Student: What surface does this antibody Fv cover? Its target is a bacterial KfrA N-terminal DNA-binding domain-containing protein, possibly just one domain of it.

Target sequence: MTSQRPTTLERAYQLAREGRCRTVSDIKQALSSEGYDRLQDALYGPKLSADLRKLCREHYVAASGEPAAE

Starting heavy and light chains: VH: EVQLQESGPSLVKPSQTLSLTCSVTGDSVTGHVWSWIRKFPGNKLEYMGYISVIGSIDYHPSLKSRISITRDTSKNQYYLQLNSVTTEDTATYYCARDLYGYWGQGTSVTVSS VL: DIVLTQSPATLSVTPGDSVSLSCRASQSVSNNLHWYQQKSHESPRLLIKYATTLMSGIPSRFSGSGSGTDFTLSINSVETEDFGMYFCQQESVDSDTFGGGTKLEIK

In silico complex, binder last:
């Protein structure tokens, strides 16, 4: 068992790579549901948003019939 | 706990290449956005470029033809290379983590014959 | 490029005075505007992020206001440790830019 939870930023990148989030908005929603707060401070910079959007486009696996964001 | 330290030559001749290293401790060079910034005589700050978490690169347009930013994850370092320097590149060079809440101490570089 | 114009270039004050430093952007930067202090022989120190958010450990006499193109850093009752250079910085995907700075000095 791990004794340490990933930071908000670390978790955002994990979520983007896991392929379940299509957009940065999806990442924010998942983070909120996992109990992370103060998402604005961690995620709203344009450099980070560009990274996360690129990762979402590369990794998103659509449920049945949705196109991937590539 | 997070510390950044610049290293490299303090004197470079015109037309040569300036190469600087930022050594990062207390954090991962792949965990954040890392930037180079320089301060000219007269207290003018200039953003030079960054390398992102996923390795995306951006450079200031005025430097784009002669700048390179790279990293080495095994050494936890990132680098600045500035080609064809002139005396106008004389400055204090800083490495920094974005947002710029963590800065190195700065390294003074003079470009002179 | 987004140009940030800081005024005045130099501000001479007595400790205890309250001051306002101006930063004006050539086009809207929304709230992506940050303020730094740099004292002699030190690296810059982030004071305020996103126009108004005071960083942890920064005294409450510092505050930021504004959005869009006009931004202000205020220091209520300047202390001797506050003298130095102040820079604004905007964050964009294309390129960050810094203002030319305001020197806060003892009168």

Tutor: Numbering sequentially along each chain, it covers the target's Y44 and G45 loop and a helical stretch including P46, K47, L48, D51, K54 and L55, with Y13 alongside. All structures and binding effects here are computed estimates that experiments would have to confirm.

Student: Take Y to F at heavy positions 50 and 100. Y50 rests against target K47, while Y100 grazes it. Is predicted binding stronger or weaker?

Tutor: Much weaker, with no reliable placement on the target. Both rings lose a hydroxyl, but this pair cannot separate their effects.

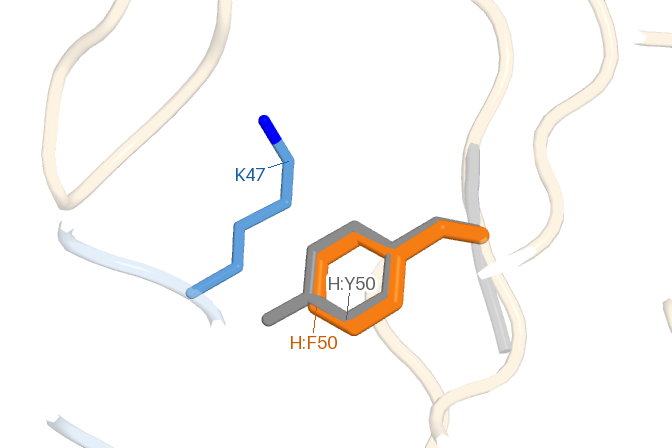
Y to F at heavy 50 near target K47, overlaid on the earlier pose, with the old side chain gray, the new orange and the target blue. Dashes in these pictures mark polar contacts in a single prediction; the text counts only contacts that most of the models share.

Student: Now pair Y to F at heavy 50 with S to T at light 92, which brushes target P46 and K47. Does it bind more or less avidly?

Tutor: Less avidly, the prediction suggests. F50 still meets K47, T92 stays peripheral, and heavy H32 gains contact with target L9. These contacts don't explain the decline.

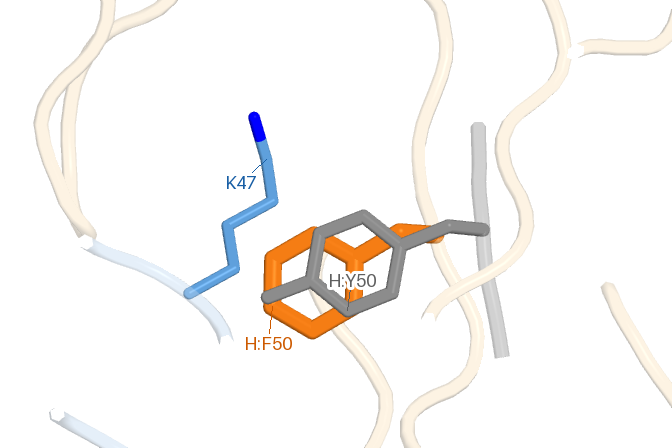
Y to F at heavy 50, with target K47.

Student: Should Y to F at heavy 50 alone, beside K47, bind worse than the parent sequence, our best so far?

Tutor: Yes, it is predicted to. The ring still touches K47, but heavy V33 no longer does. The hydroxyl may help organize the lysine's surroundings.

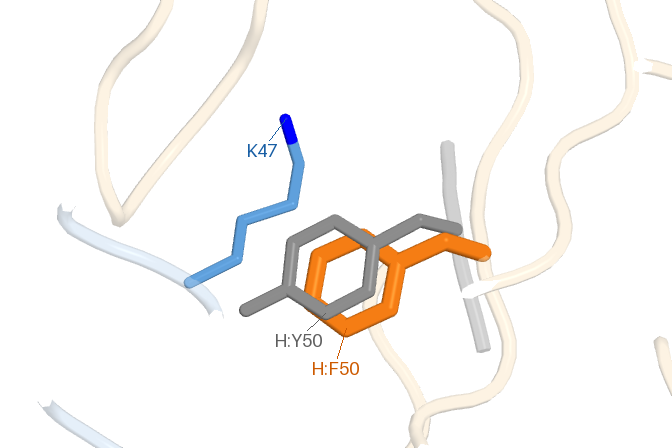
Y to F at heavy 50, beside target K47.

Student: And Y to S at heavy 50, replacing that ring against K47: stronger or weaker?

Tutor: Weaker, as modelled. Serine hardly reaches K47, which loses its salt bridges to heavy D98 and light E91. Heavy I54's backbone hydrogen bond to target D51 also goes. A hydroxyl without the ring seems insufficient.

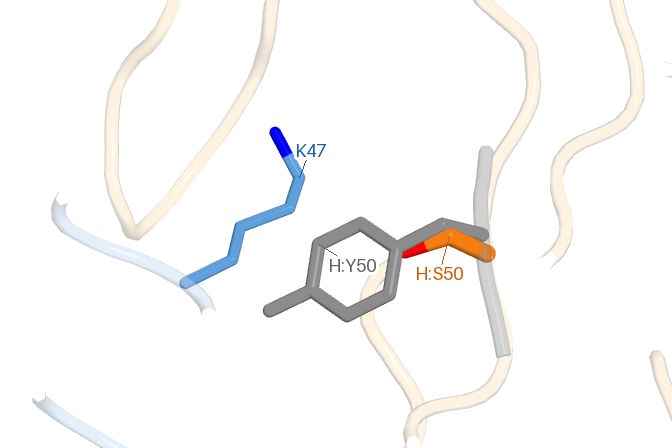
Y to S at heavy 50, with target K47.

Student: With Y to W at heavy 50, the same K47 contact, is binding more or less avid?

Tutor: Less avid, by prediction. Tryptophan touches K47, but heavy V33 loses that contact, and the heavy V53 and I54 backbones lose their hydrogen bonds to D51. The larger ring probably displaces its neighbours.

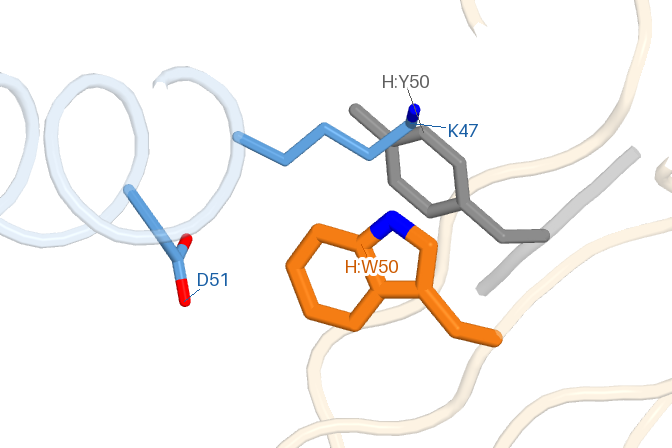
Y to W at heavy 50, with target K47 and D51.

Student: Heavy S56 skims target D51 and K54. Should S to V at position 56 bind worse?

Tutor: No, about the same is expected. Valine settles against K54 and heavy L99 meets target Y44, without evident benefit. The parent sequence is still the starting design.

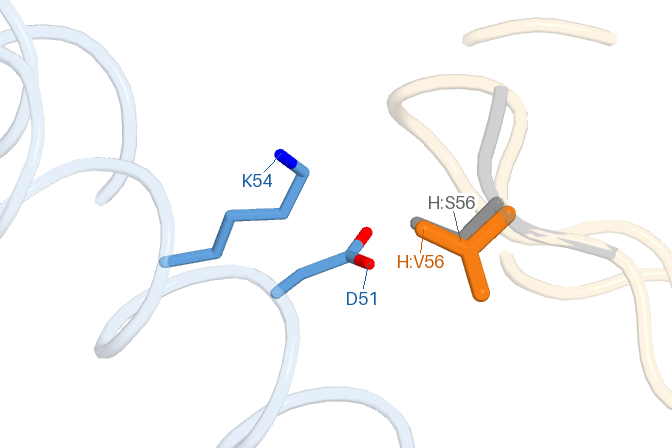
S to V at heavy 56, with target D51 and K54.

Student: Light N31 has no lasting target contact. Is N to Q at position 31 stronger or weaker?

Tutor: Neither; the estimates are about equal. Glutamine also finds no steady partner, which may explain the tolerance, although light E91's salt bridge to K47 drops out. We keep N31.

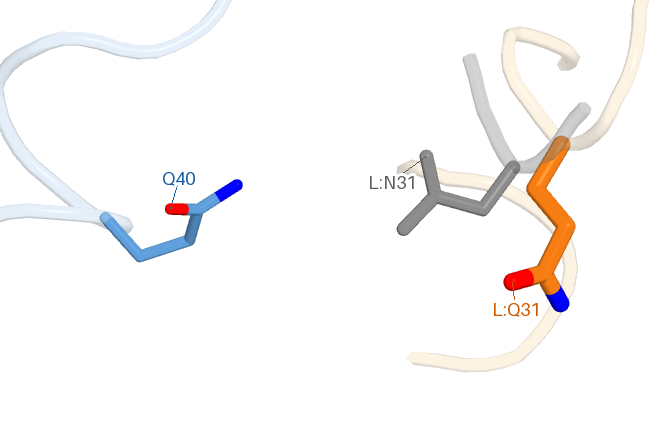
N to Q at light 31, with target Q40.

Student: Next are D to F at heavy 98 and Y to F at light 50. D98 forms a salt bridge with K47; light Y50 grazes target Y44 and G45. More or less avid?

Tutor: Less avid, the model suggests. F98 lies against K47 and light F50 against Y44 and G45. Other contacts appear, including heavy S56 hydrogen bonding to K54, while heavy V33 loses K47 and heavy I54 loses its bond to D51. Removing a charge partner for the lysine is a plausible cost, though neither mutation is isolated.

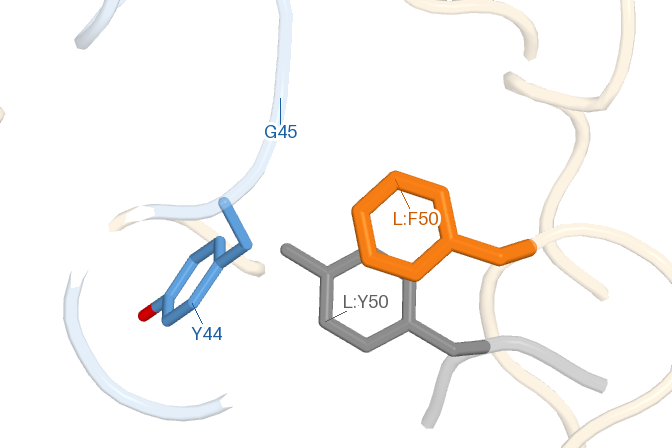
Y to F at light 50, with target Y44 and G45.

Student: Consider S to T at heavy 52 with V to A at heavy 53. S52 and the V53 backbone hydrogen bond to D51, and V53 touches target Y13. Should this variant bind worse?

Tutor: Yes, far worse in the prediction, with no dependable bound arrangement. Threonine might crowd D51, or alanine might leave Y13 poorly covered.

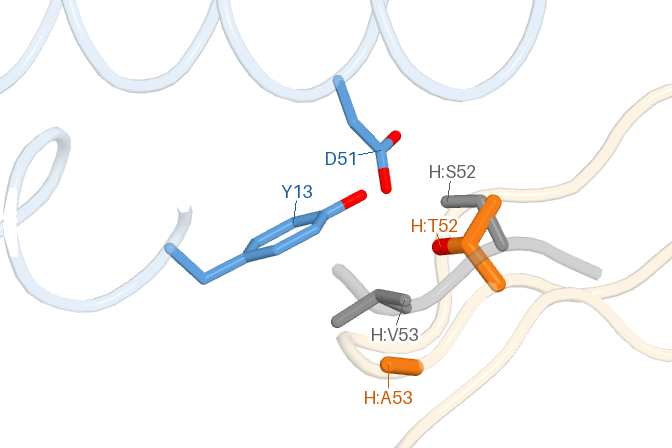
V to A at heavy 53 and S to T at heavy 52, overlaid on the earlier pose, with target Y13 and D51.

Student: What about I to M at heavy 54 with E to L at light 91? I54 nestles among target Y13, D51, K54 and L55, its backbone bonding to D51. E91 touches P46 and pairs with K47's charge. Stronger or weaker?

Tutor: Predicted to be much weaker, and its position on the target is uncertain. Losing either isoleucine's branched shape or glutamate's charge could be responsible.

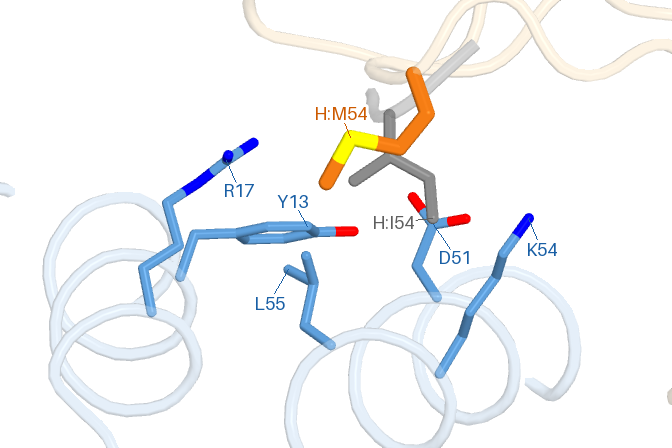
I to M at heavy 54, overlaid on the earlier pose, with target Y13, R17, D51, K54 and L55.

Student: Then L to D at heavy 99 and N to S at light 32, neither of which steadily touches the target. More or less avid?

Tutor: More avid, by calculation, so this becomes the parent sequence. D99 contacts Y44, while S32 remains without a partner. Heavy H32 also reaches Y44, heavy V33's backbone hydrogen bonds to it, and heavy Y47 meets target K47. Closer engagement of Y44 may explain the gain, but the credit belongs to the pair.

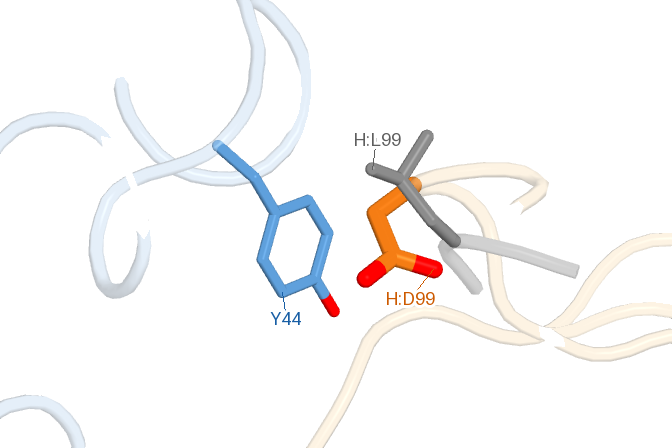
L to D at heavy 99, with target Y44.

Student: From there, take Y to A at heavy 50, which lies against K47, and D to T at heavy 99, against Y44. Should binding be worse?

Tutor: Yes, it is expected to be far worse, and no convincing complex emerges. Losing the ring fits the earlier results at heavy 50, leaving threonine's share unknown.

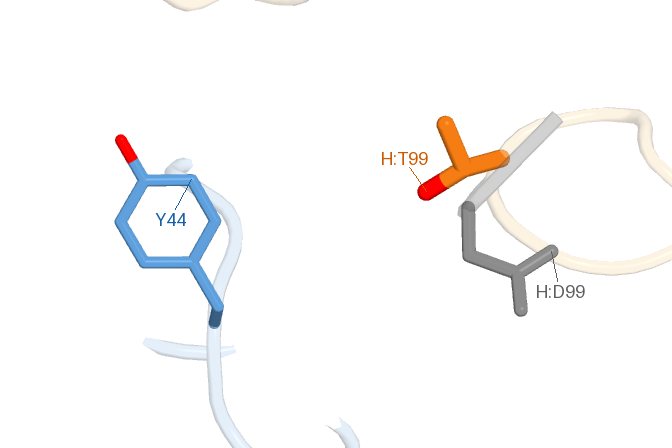
D to T at heavy 99, with target Y44.

Student: Now I to V at heavy 54 and E to Y at light 91. I54 contacts Y13, D51 and L55; E91 contacts P46 and forms a salt bridge with K47. Stronger or weaker?

Tutor: Much weaker by prediction, without a trustworthy pose. Valine keeps the branching but is shorter, and tyrosine is bulky and uncharged. Again, either position could be the cause.

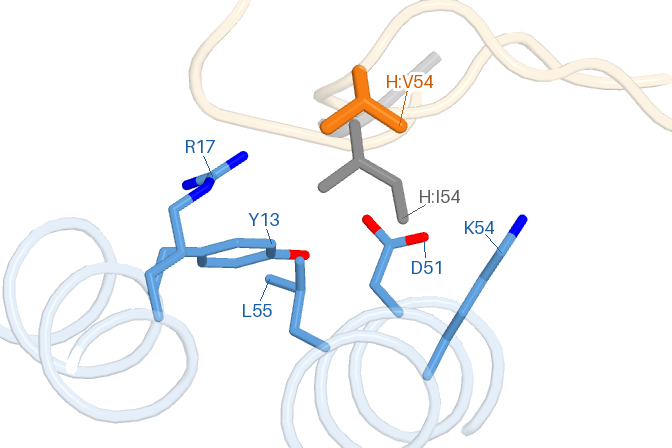
I to V at heavy 54, overlaid on the earlier pose, with target Y13, R17, D51, K54 and L55.

Student: Try Y to N at heavy 50, against K47, with S to T at heavy 52, hydrogen bonded to D51. More or less avid?

Tutor: Far less avid, as computed. N50 still touches K47, T52 keeps the bond and presses against D51, and light Y50 bonds to G45's backbone, while heavy H32 loses Y44. The contacts hardly explain so large a drop; the missing tyrosine is one suspect.

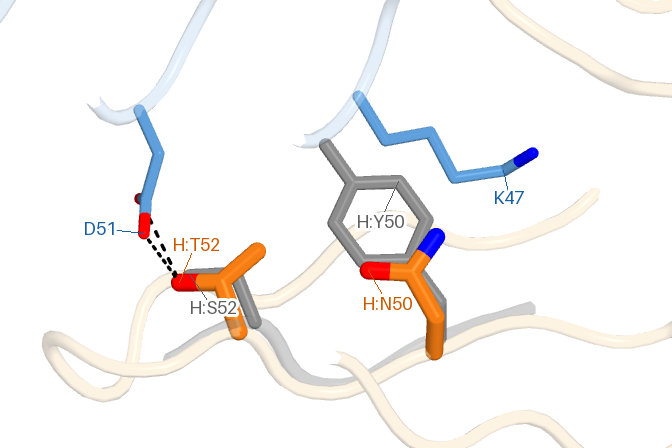
S to T at heavy 52 and Y to N at heavy 50, with target K47 and D51.

Student: On the current parent sequence, heavy S56 still skims D51 and K54. Should S to V at position 56 bind worse here?

Tutor: No, it is predicted to bind better, and we carry it forward. Valine also only skims those residues, so the contacts offer no explanation. Since it was neutral earlier, its value apparently depends on the surrounding sequence.

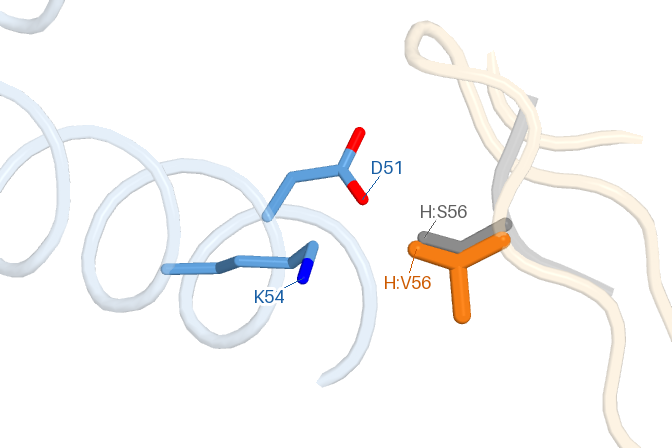
S to V at heavy 56, beside target D51 and K54.

Student: Heavy R97 only brushes Y44. Is R to Y at position 97 stronger or weaker?

Tutor: Much weaker in the model. Tyrosine makes no steady target contact, heavy H32 and V33 lose their hydrogen bonds to Y44, and heavy D98 no longer nestles against K47. Arginine probably supports the loops that make those contacts.

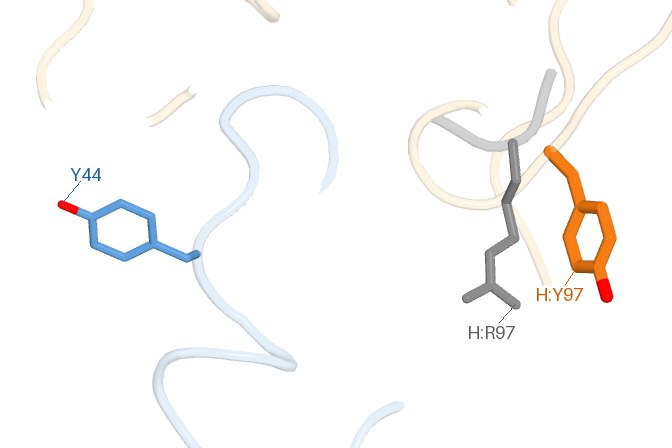
R to Y at heavy 97, with target Y44.

Student: And Y to F at heavy 100 alone, where the ring grazes K47: more or less avid?

Tutor: More avid, the prediction says, so we keep it. F100 still only grazes K47, but heavy Y47 gains a hydrogen bond to that lysine, suggesting an indirect adjustment. Its earlier poor showing came alongside F at heavy 50, on a different parent sequence.

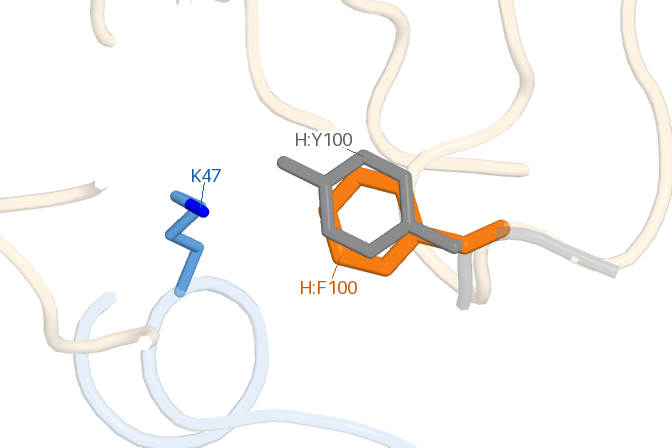
Y to F at heavy 100, with target K47.

Student: Which design is best overall?

Tutor: The one combining heavy S to V at 56, L to D at 99 and Y to F at 100 with light N to S at 32. It has a confidently modelled interface and is predicted to bind far better than the start.

Final sequences: VH: EVQLQESGPSLVKPSQTLSLTCSVTGDSVTGHVWSWIRKFPGNKLEYMGYISVIGVIDYHPSLKSRISITRDTSKNQYYLQLNSVTTEDTATYYCARDDFGYWGQGTSVTVSS VL: DIVLTQSPATLSVTPGDSVSLSCRASQSVSNSLHWYQQKSHESPRLLIKYATTLMSGIPSRFSGSGSGTDFTLSINSVETEDFGMYFCQQESVDSDTFGGGTKLEIK

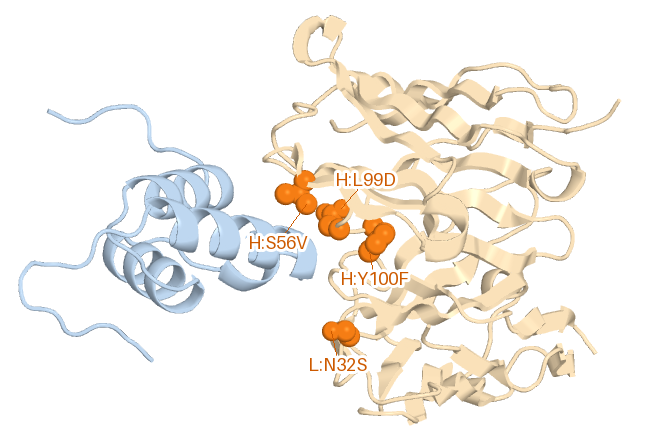
The final complex, with the target pale blue, the binder pale orange and side chains changed from the start as orange spheres.

Student: So what does this target want from a binder?

Tutor: The predictions favor surrounding target K47 with acidic side chains at heavy 98 and light 91 and 96, plus tyrosines at heavy 47 and 50. Target D51 takes hydrogen bonds from heavy S52 and the backbones of heavy V53 and I54, whose branched hydrophobic side chains cover Y13, with I54 also reaching L55. Target Y44 is held by heavy H32, D99 and the V33 backbone, apparently supported by R97, while light V93 covers P46. In this setting they also favor valine at heavy 56 and phenylalanine at heavy 100.

They argue against replacing heavy Y50, even with another aromatic, or putting tyrosine at heavy 97. Changing heavy 52 to 54 or removing K47's acidic partners also looks risky, though that evidence comes only from paired mutations.